The starting design is a 72-residue minibinder that lays a short strand alongside a strand of its target, small ribosomal subunit protein uS5 from the Patescibacteria group, and rests two helices on the adjoining surface.

Target sequence: MVDLARVTRVMAGGKRMKFRACIVIGDRKGSVGFGIAKGLDVSAAITKATNRAKKKMIKIKQKNETIPFEIRVKFKAAKVMLKPAPRGTGVKAGGAVRIILELSGIQNVVAKILGASNKINNVQATMLALERLTNFHK

Starting design: GEESEPELPIIIPTRSPRLKEQLLEILMKFGNDMTEEVIDAFVAKVPPELREEARRFLERFVEQIERAMANQ

A model of the two together, with the target as the first chain:
């Protein structure tokens, strides 16, 4: 068990510190969203990030049980590539990218982390890719 | 972001819309004080078929916080 109040007290001695939370939610049926926020404590950061995630849900449409086209995106030093994949492939991805793609309900997709490994930046890059996939057919 | 800033990438993996909302609520309310007692009380209120999923998620949340604090 971690005592967050004790850790926060240690840091108050000479340095201001904020918690940066990134909440990702999805229904595994095509809807996924994320929110990012800073707070002076864990609950405050999570509360703000959660409210943002609920307001910023996207709906992903699949073609032939996969994404409609290959896409590459960059967010800060994070770079993510998503490729359509044939039926039976499943979700082939690493880290947070894999979990986001599973939460989105995409049945078959291959993804690679091409840049830096920062989890929150990779979340943002992945969500940007998914947003572009949903907006391309406008 | 700033490297000294604790990062909490929280991904809610459940298929149950009700459990999703319950997990978000407990994180918002007890994120600063997620004790074993809080987890036990929450899990007891979850339908039996979802209890393992709920407990596993909350334990991973605590581990994530522990790792974030250890890197400070």

All structures and outcomes described here are computational predictions, and none has been checked by experiment.

Binder residues 6 to 12 form backbone hydrogen bonds with target Arg20, Cys22 and Val24. The binder's first helix lies against target Ile46, Thr47 and Thr50, the following loop hydrogen-bonds to target Asp41, Val42 and Ser43, and the third helix reaches target Phe19. Each trial makes its swaps in the template, meaning the best design so far. Residues belong to the binder unless marked as the target's.

## Trial 1: I10V and L27I

I10V shortens a strand residue that touches target Ile23 and Ile46, while L27I reshapes a first-helix residue that also meets target Ile46. Predicted binding is far weaker, and the binder cannot be placed reliably. The fit around that shared isoleucine may be sensitive to shape, since both swaps preserve hydrophobicity.

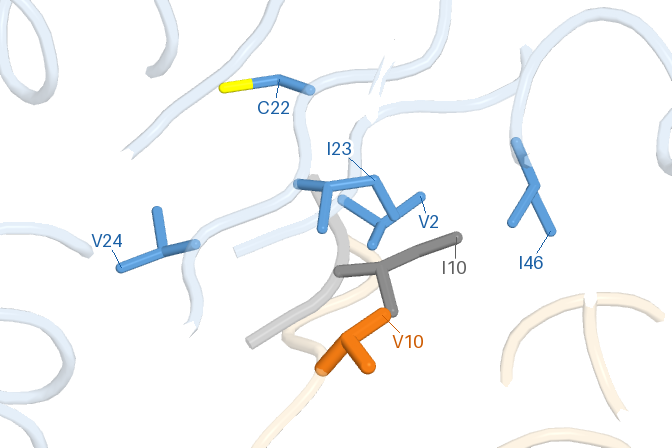
I10V near target Cys22, Ile23, Val24 and Ile46, with the old side chain in gray, the new one in orange and target residues in blue. Dashes in these pictures mark polar contacts in a single prediction; a bond that most other predictions lack is treated as absent in the text.

## Trial 2: L8F, L27E and E66L

In the template, strand residue Leu8 contacts target Ala21 and Val42, Leu27 meets target Ile46, and third-helix Glu66 touches target Val2. The variant underperforms badly in silico, with no dependable binding mode. Phenylalanine may crowd the strand, and glutamate would put a charge against a hydrophobic surface.

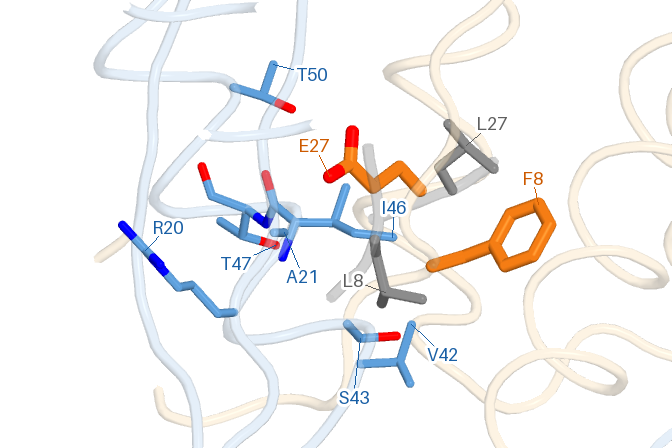
L8F and L27E laid onto the template's pose, near target Ala21, Val42 and Ile46.

## Trial 3: E7Y, K20F and K29Y

Strand residue Glu7 forms a salt bridge with target Arg20 and a hydrogen bond with target Asn118, while first-helix Lys20 and Lys29 graze target Ile25 and Ser43, respectively. Making all three aromatic is predicted to be deleterious. The new contacts are uncertain, but tyrosine's inability to keep the salt bridge is a plausible cost.

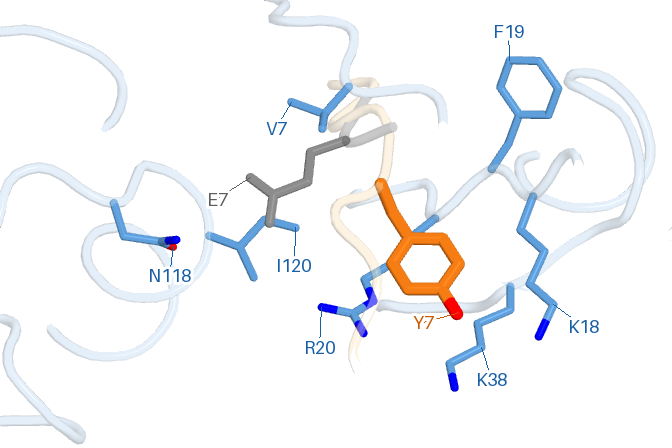
E7Y with target Arg20, Asn118 and Ile120.

## Trial 4: I11R and L24A

I11R puts a charge where the strand meets target Val24, Ala96, Ile99 and Leu103, and L24A trims a first-helix contact with target Thr50. The pair is inferior by the score and yields no trustworthy pose. Arginine probably suits this nonpolar patch poorly, and alanine may leave a gap.

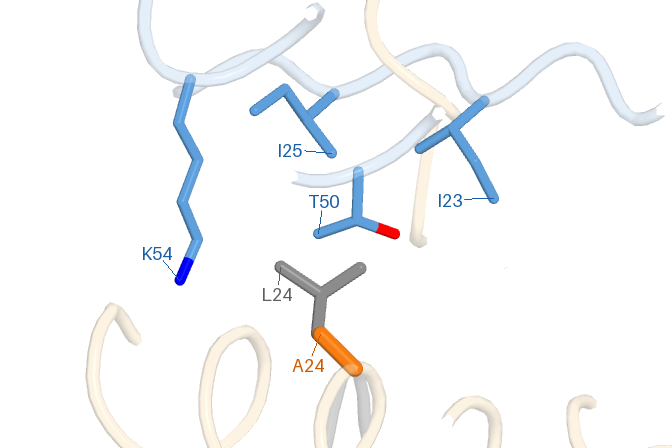
L24A laid onto the template's pose, near target Ile25, Thr50 and Lys54.

## Trial 5: E2P and E5Y

Both swaps lie in the N-terminal loop, where Glu2 has no persistent target contact and Glu5 touches target Arg20 and forms a salt bridge with target Lys38. Predicted binding is much stronger, and the variant becomes the template.

Tyr5 lies against target Lys18, Phe19, Arg20 and Lys38, while Pro2 stays free. Elsewhere, the Thr14 backbone bonds to target Arg28, Lys20 meets target Ile25, and Arg15 loses its close like-charge approach to target Arg28. The ring's broad packing surface probably outweighs the lost salt bridge, although the swaps are not tested separately.

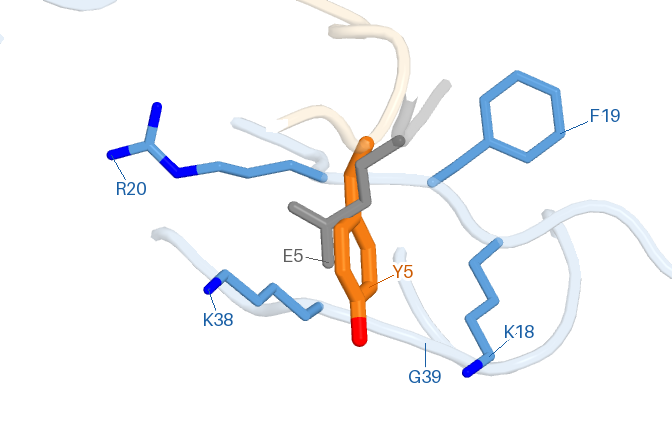
E5Y among target Lys18, Phe19, Arg20 and Lys38, with the old binder laid onto the new pose.

## Trial 6: P13I and R55E

Pro13, just past the strand, makes a backbone hydrogen bond to target Arg28, whereas third-helix Arg55 has no regular target partner. The swaps are predicted to be neutral and are not kept. Ile13 reaches target Val24 and Ile99, but the pose shifts, and Tyr5 trades target Phe19, Arg20 and Lys38 for target Arg16 and Met17. The gains and losses may cancel.

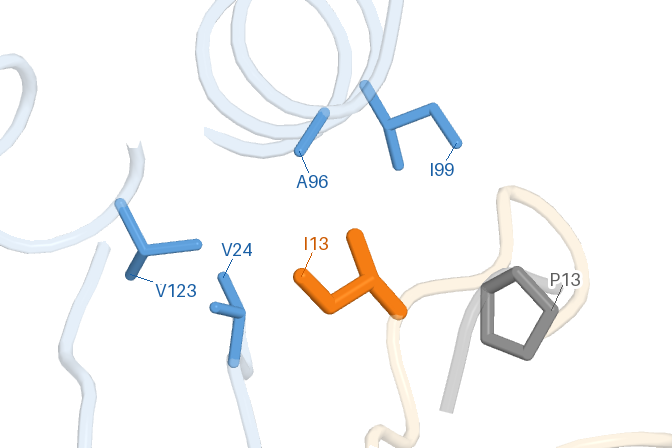
P13I near target Val24, Ala96 and Ile99, with the old binder laid onto the new pose.

## Trial 7: M34Q and Q72A

Loop residue Met34 only brushes target Arg9 and Met11, and the terminal Gln72 rests on target Met17. Replacing both is predicted to be strongly deleterious, leaving the binder's position unresolved. Such sparse contacts do not explain so large an effect.

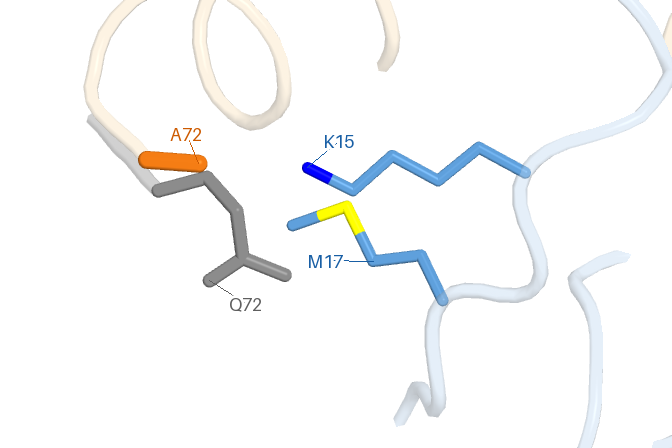
Q72A laid onto the template's pose, beside target Lys15 and Met17.

## Trial 8: Y5W, L8Y and E36W

Larger aromatics replace Tyr5, which contacts target Lys18, Phe19, Arg20 and Lys38; Leu8, which lies against target Phe19, Ala21 and Val42; and second-helix Glu36, which skims target Val7 and Thr8. The result is far inferior by the score, with no reliable pose. As in trial 2, a ring at position 8 may be too bulky, though neither trial isolates it.

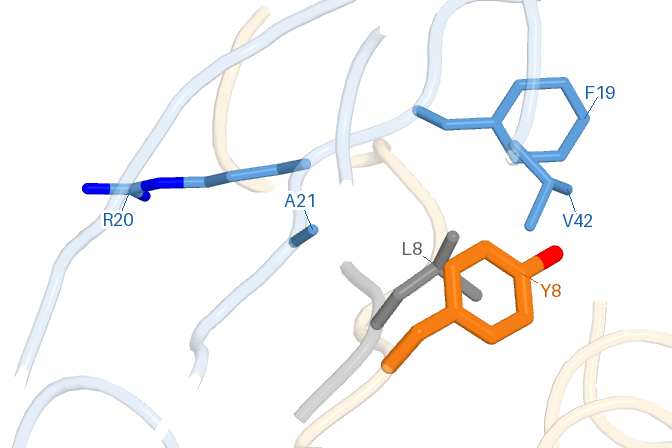
L8Y with target Phe19, Arg20, Ala21 and Val42.

## Trial 9: T14D and I65V

Loop residue Thr14 bonds through its backbone to target Arg28, and third-helix Ile65 touches target Met11 and Val42. This variant outperforms the template in silico and replaces it.

Asp14 keeps the bond and adds contacts with target Gly26 and Asp27, while Val65 retains only target Val42. Lys20 leaves target Ile25 to bond with the backbone of target Gly26, and Pro13 loses its bond to target Arg28. The rearranged loop contacts may account for the gain, but either swap could be responsible.

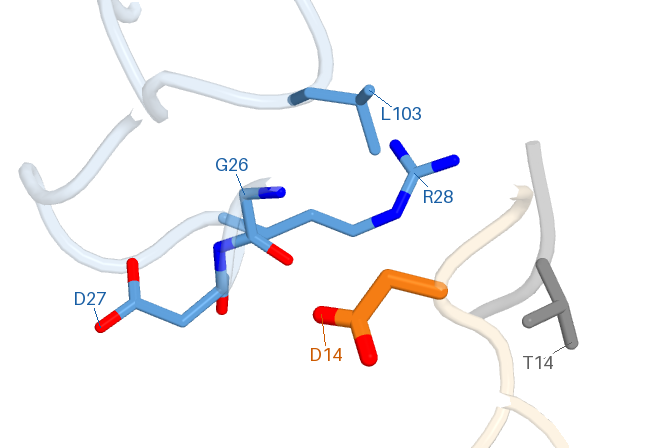
T14D beside target Gly26, Asp27 and Arg28.

## Trial 10: Y5E and P13N

Y5E restores glutamate where tyrosine now touches target Lys18 and Lys38, and P13N replaces a proline currently without a lasting contact. Predicted binding is much weaker. The pose shifts, Glu5 forms salt bridges with target Arg20 and Lys38, and Asn13 scarcely reaches target Leu103. Together with trial 5, this suggests that aromatic packing is worth more than charge pairing at position 5.

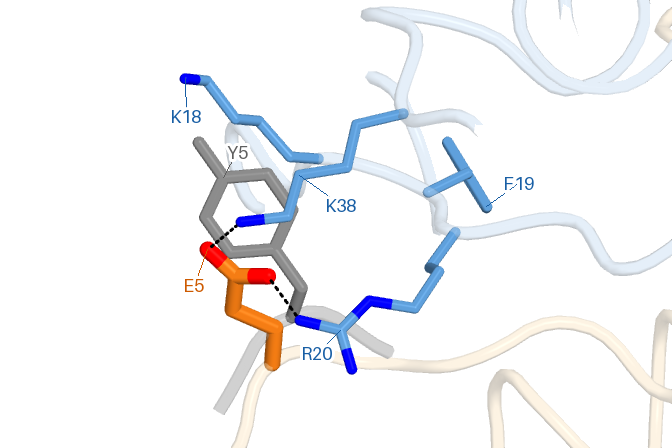
Y5E with target Lys18, Phe19, Arg20 and Lys38.

## Trial 11: M28R and K29L

In the first helix, Met28 covers target Thr47 and Thr50 and makes a backbone bond to target Ser43, which Lys29 grazes. The variant underperforms in silico. Arg28 keeps the bond and the contact with target Thr47 but loses target Thr50, and Leu29 adds nothing new. Reduced packing on the target helix is a likely cause.

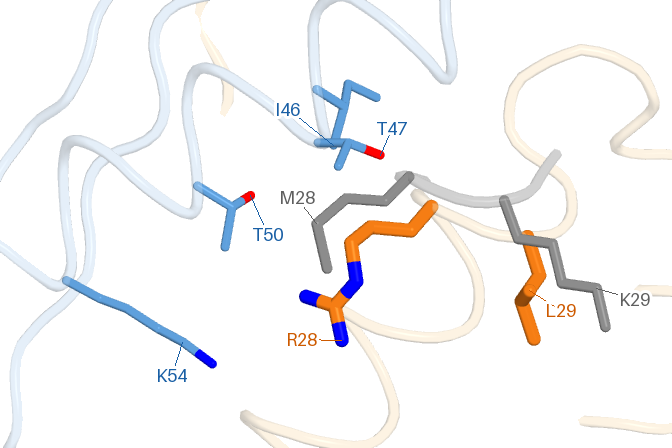
M28R and K29L near target Ile46, Thr47, Thr50 and Lys54.

## Trial 12: F30L and D33E

Phe30 ends the first helix in marginal contact with target Ser43, and Asp33 in the next loop has no stable target partner. By the score, the variant is far inferior, and its placement is uncertain. Direct contacts offer no explanation, though the swaps might disturb the loop carrying Asn32.

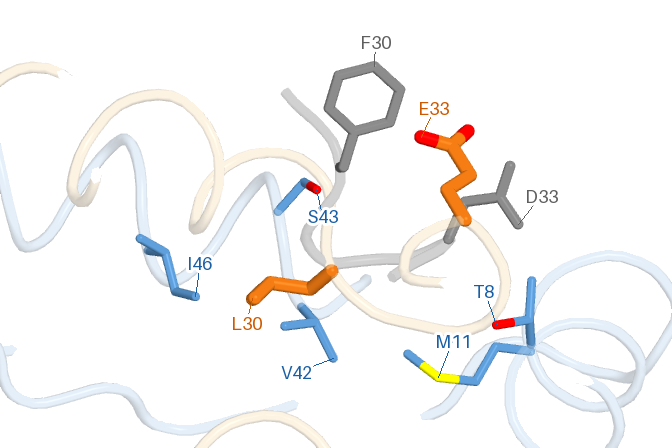
F30L and D33E laid onto the template's pose, near target Met11, Val42 and Ser43.

## Trial 13: E63R and M69L

In the third helix, Glu63 makes no consistent target contact, while Met69 lies against target Met11, Met17 and Phe19. Predicted binding is essentially unchanged, so the template stays. Leu69 touches target Thr8, Met11 and Phe19, suggesting that this patch accepts more than one hydrophobic shape.

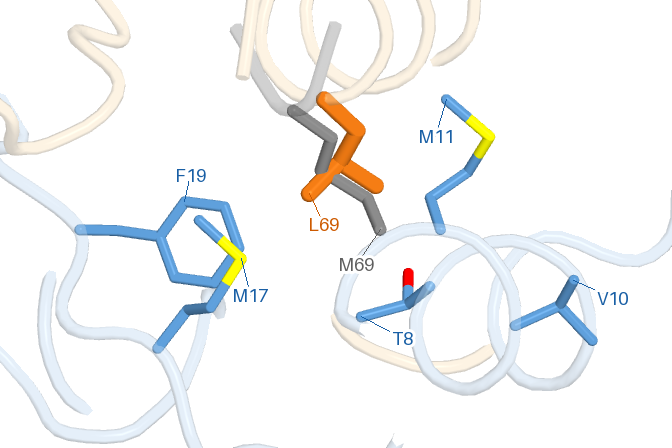
M69L among target Thr8, Met11, Met17 and Phe19.

## Trial 14: I10V and G31T

I10V trims the contact with target Ile23 and Ile46, and G31T adds a side chain to a loop residue whose backbone bonds to target Ser43. The combination is predicted to be highly deleterious, and no convincing pose emerges. Valine may underfill its site, as in trial 1, and threonine may resist a turn that glycine allows.

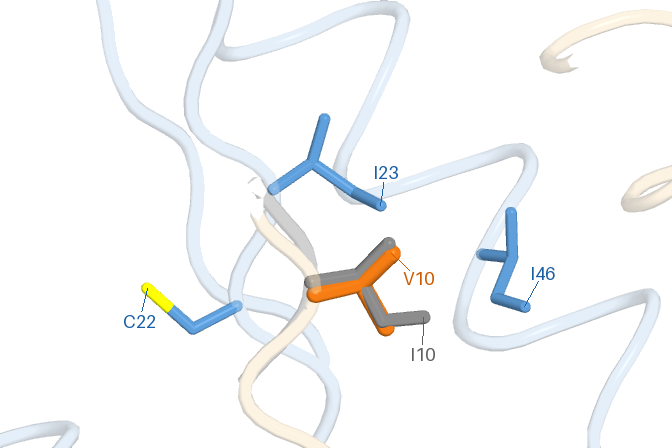
I10V beside target Cys22, Ile23 and Ile46.

## Trial 15: L27F and N32S

Leu27 rests on target Ile46, while Asn32 hydrogen-bonds to target Asp41 and Ser43 and to the backbone of target Val42 and Ser43. With both swapped, predicted binding is far weaker and the pose is unreliable. Serine is probably too short to reproduce that network, and phenylalanine may overfill its space.

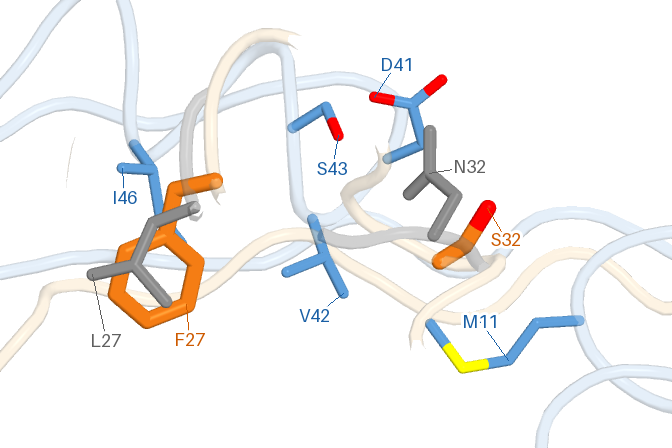
N32S and L27F laid onto the template's pose, near target Asp41, Val42, Ser43 and Ile46.

## Trial 16: I10L and L27G

Ile10 and Leu27 both contact target Ile46; I10L moves a branch point and L27G removes a side chain. The variant underperforms severely in silico and has no well-defined placement. Glycine would remove packing and may loosen the helix, so leucine's own effect at position 10 remains unknown.

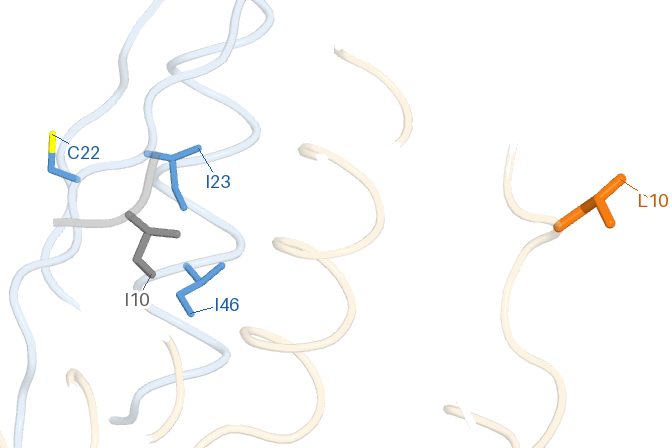
I10L laid onto the template's pose, beside target Cys22, Ile23 and Ile46.

## Trial 17: M28L and A68I

Met28 spans target Thr47 and Thr50, and third-helix Ala68 lightly touches target Phe19. These swaps are predicted to be strongly deleterious, with no pose firm enough to assign contacts. Leucine may lack methionine's reach, or isoleucine may crowd target Phe19.

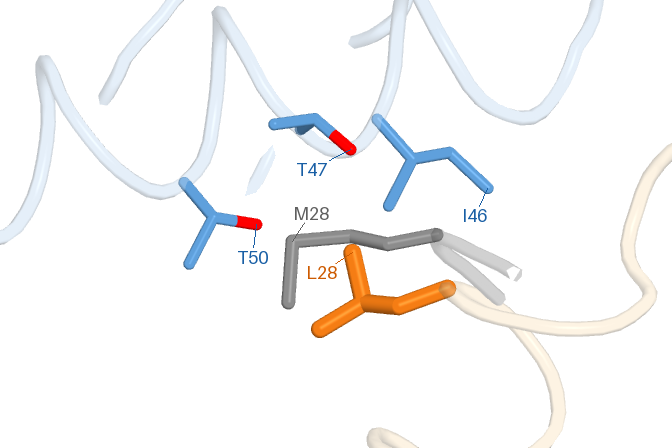
M28L with target Ile46, Thr47 and Thr50.

## Trial 18: P13N, D14T and F30H

Pro13 has no sustained contact, Asp14 touches target Gly26 and Asp27 and bonds to target Arg28, and Phe30 brushes target Ser43. The variant is superior by the score and becomes the template.

Asn13 hydrogen-bonds to target Arg28 and meets target Ile99, Thr14 keeps the backbone bond, and His30 remains peripheral. Lys20 loses its bond to target Gly26, and Arg15 sits against target Arg28 despite their like charges. The Asn13 contacts may help, but they are absent in trial 10, so any benefit appears to depend on the surrounding sequence.

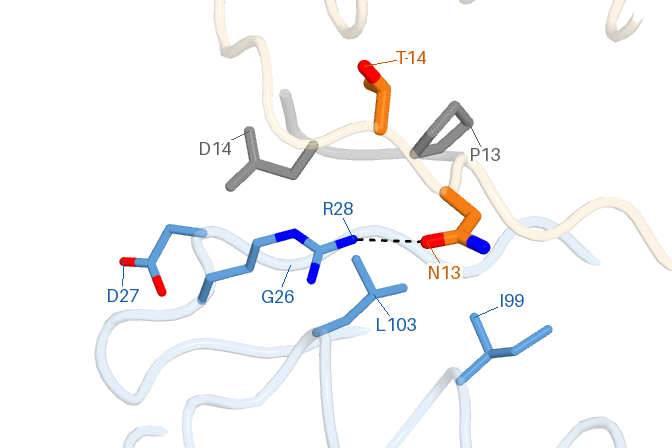
D14T and P13N near target Gly26, Asp27, Arg28 and Ile99.

## Sequence and interface

The trial 18 variant is the best overall, with a confidently modelled interface and much stronger predicted binding than the start. It carries E2P, E5Y, P13N, F30H and I65V, with position 14 back at threonine.

Final design: GPESYPELPIIINTRSPRLKEQLLEILMKHGNDMTEEVIDAFVAKVPPELREEARRFLERFVEQVERAMANQ

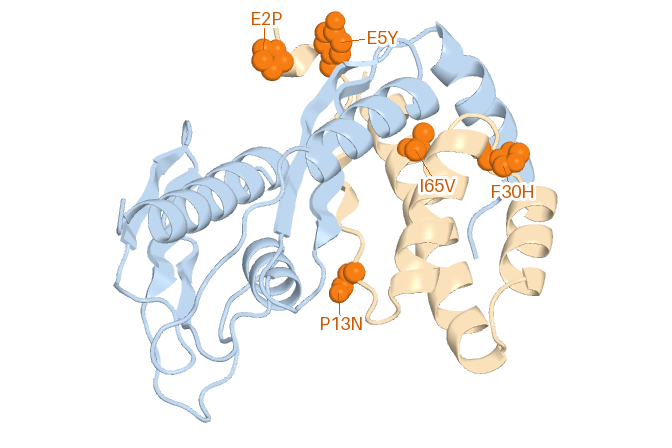
The final complex, with the target in pale blue, the binder in pale orange and side chains that differ from the start as orange spheres.

## What the target wants from a binder

The predictions favor a strand that pairs with target Arg20, Cys22 and Val24 and presents closely fitting aliphatic side chains: Leu8 toward target Ala21 and Val42, Ile10 toward target Ile23 and Ile46, and Ile11 toward target Val24, Ala96 and Ile99. Leu24, Leu27 and Met28 extend this packing over target Ile46, Thr47 and Thr50. At position 5, tyrosine is preferred to glutamate even though the nearby target residues are mostly basic.

The favored polar contacts are Glu7 with target Arg20, the Gly31–Asn32 loop with target Asp41 to Ser43, and hydrogen bonds from positions 13 and 14 to target Arg28. Those two positions accept several side chains, and position 69 appears to take either methionine or leucine.

Because every trial combines swaps, the cautions for individual positions are inferences. The predictions argue against rings at position 8, charges at positions 11, 27 and 28, reshaping the residues around target Ile46, and altering Gly31 or Asn32.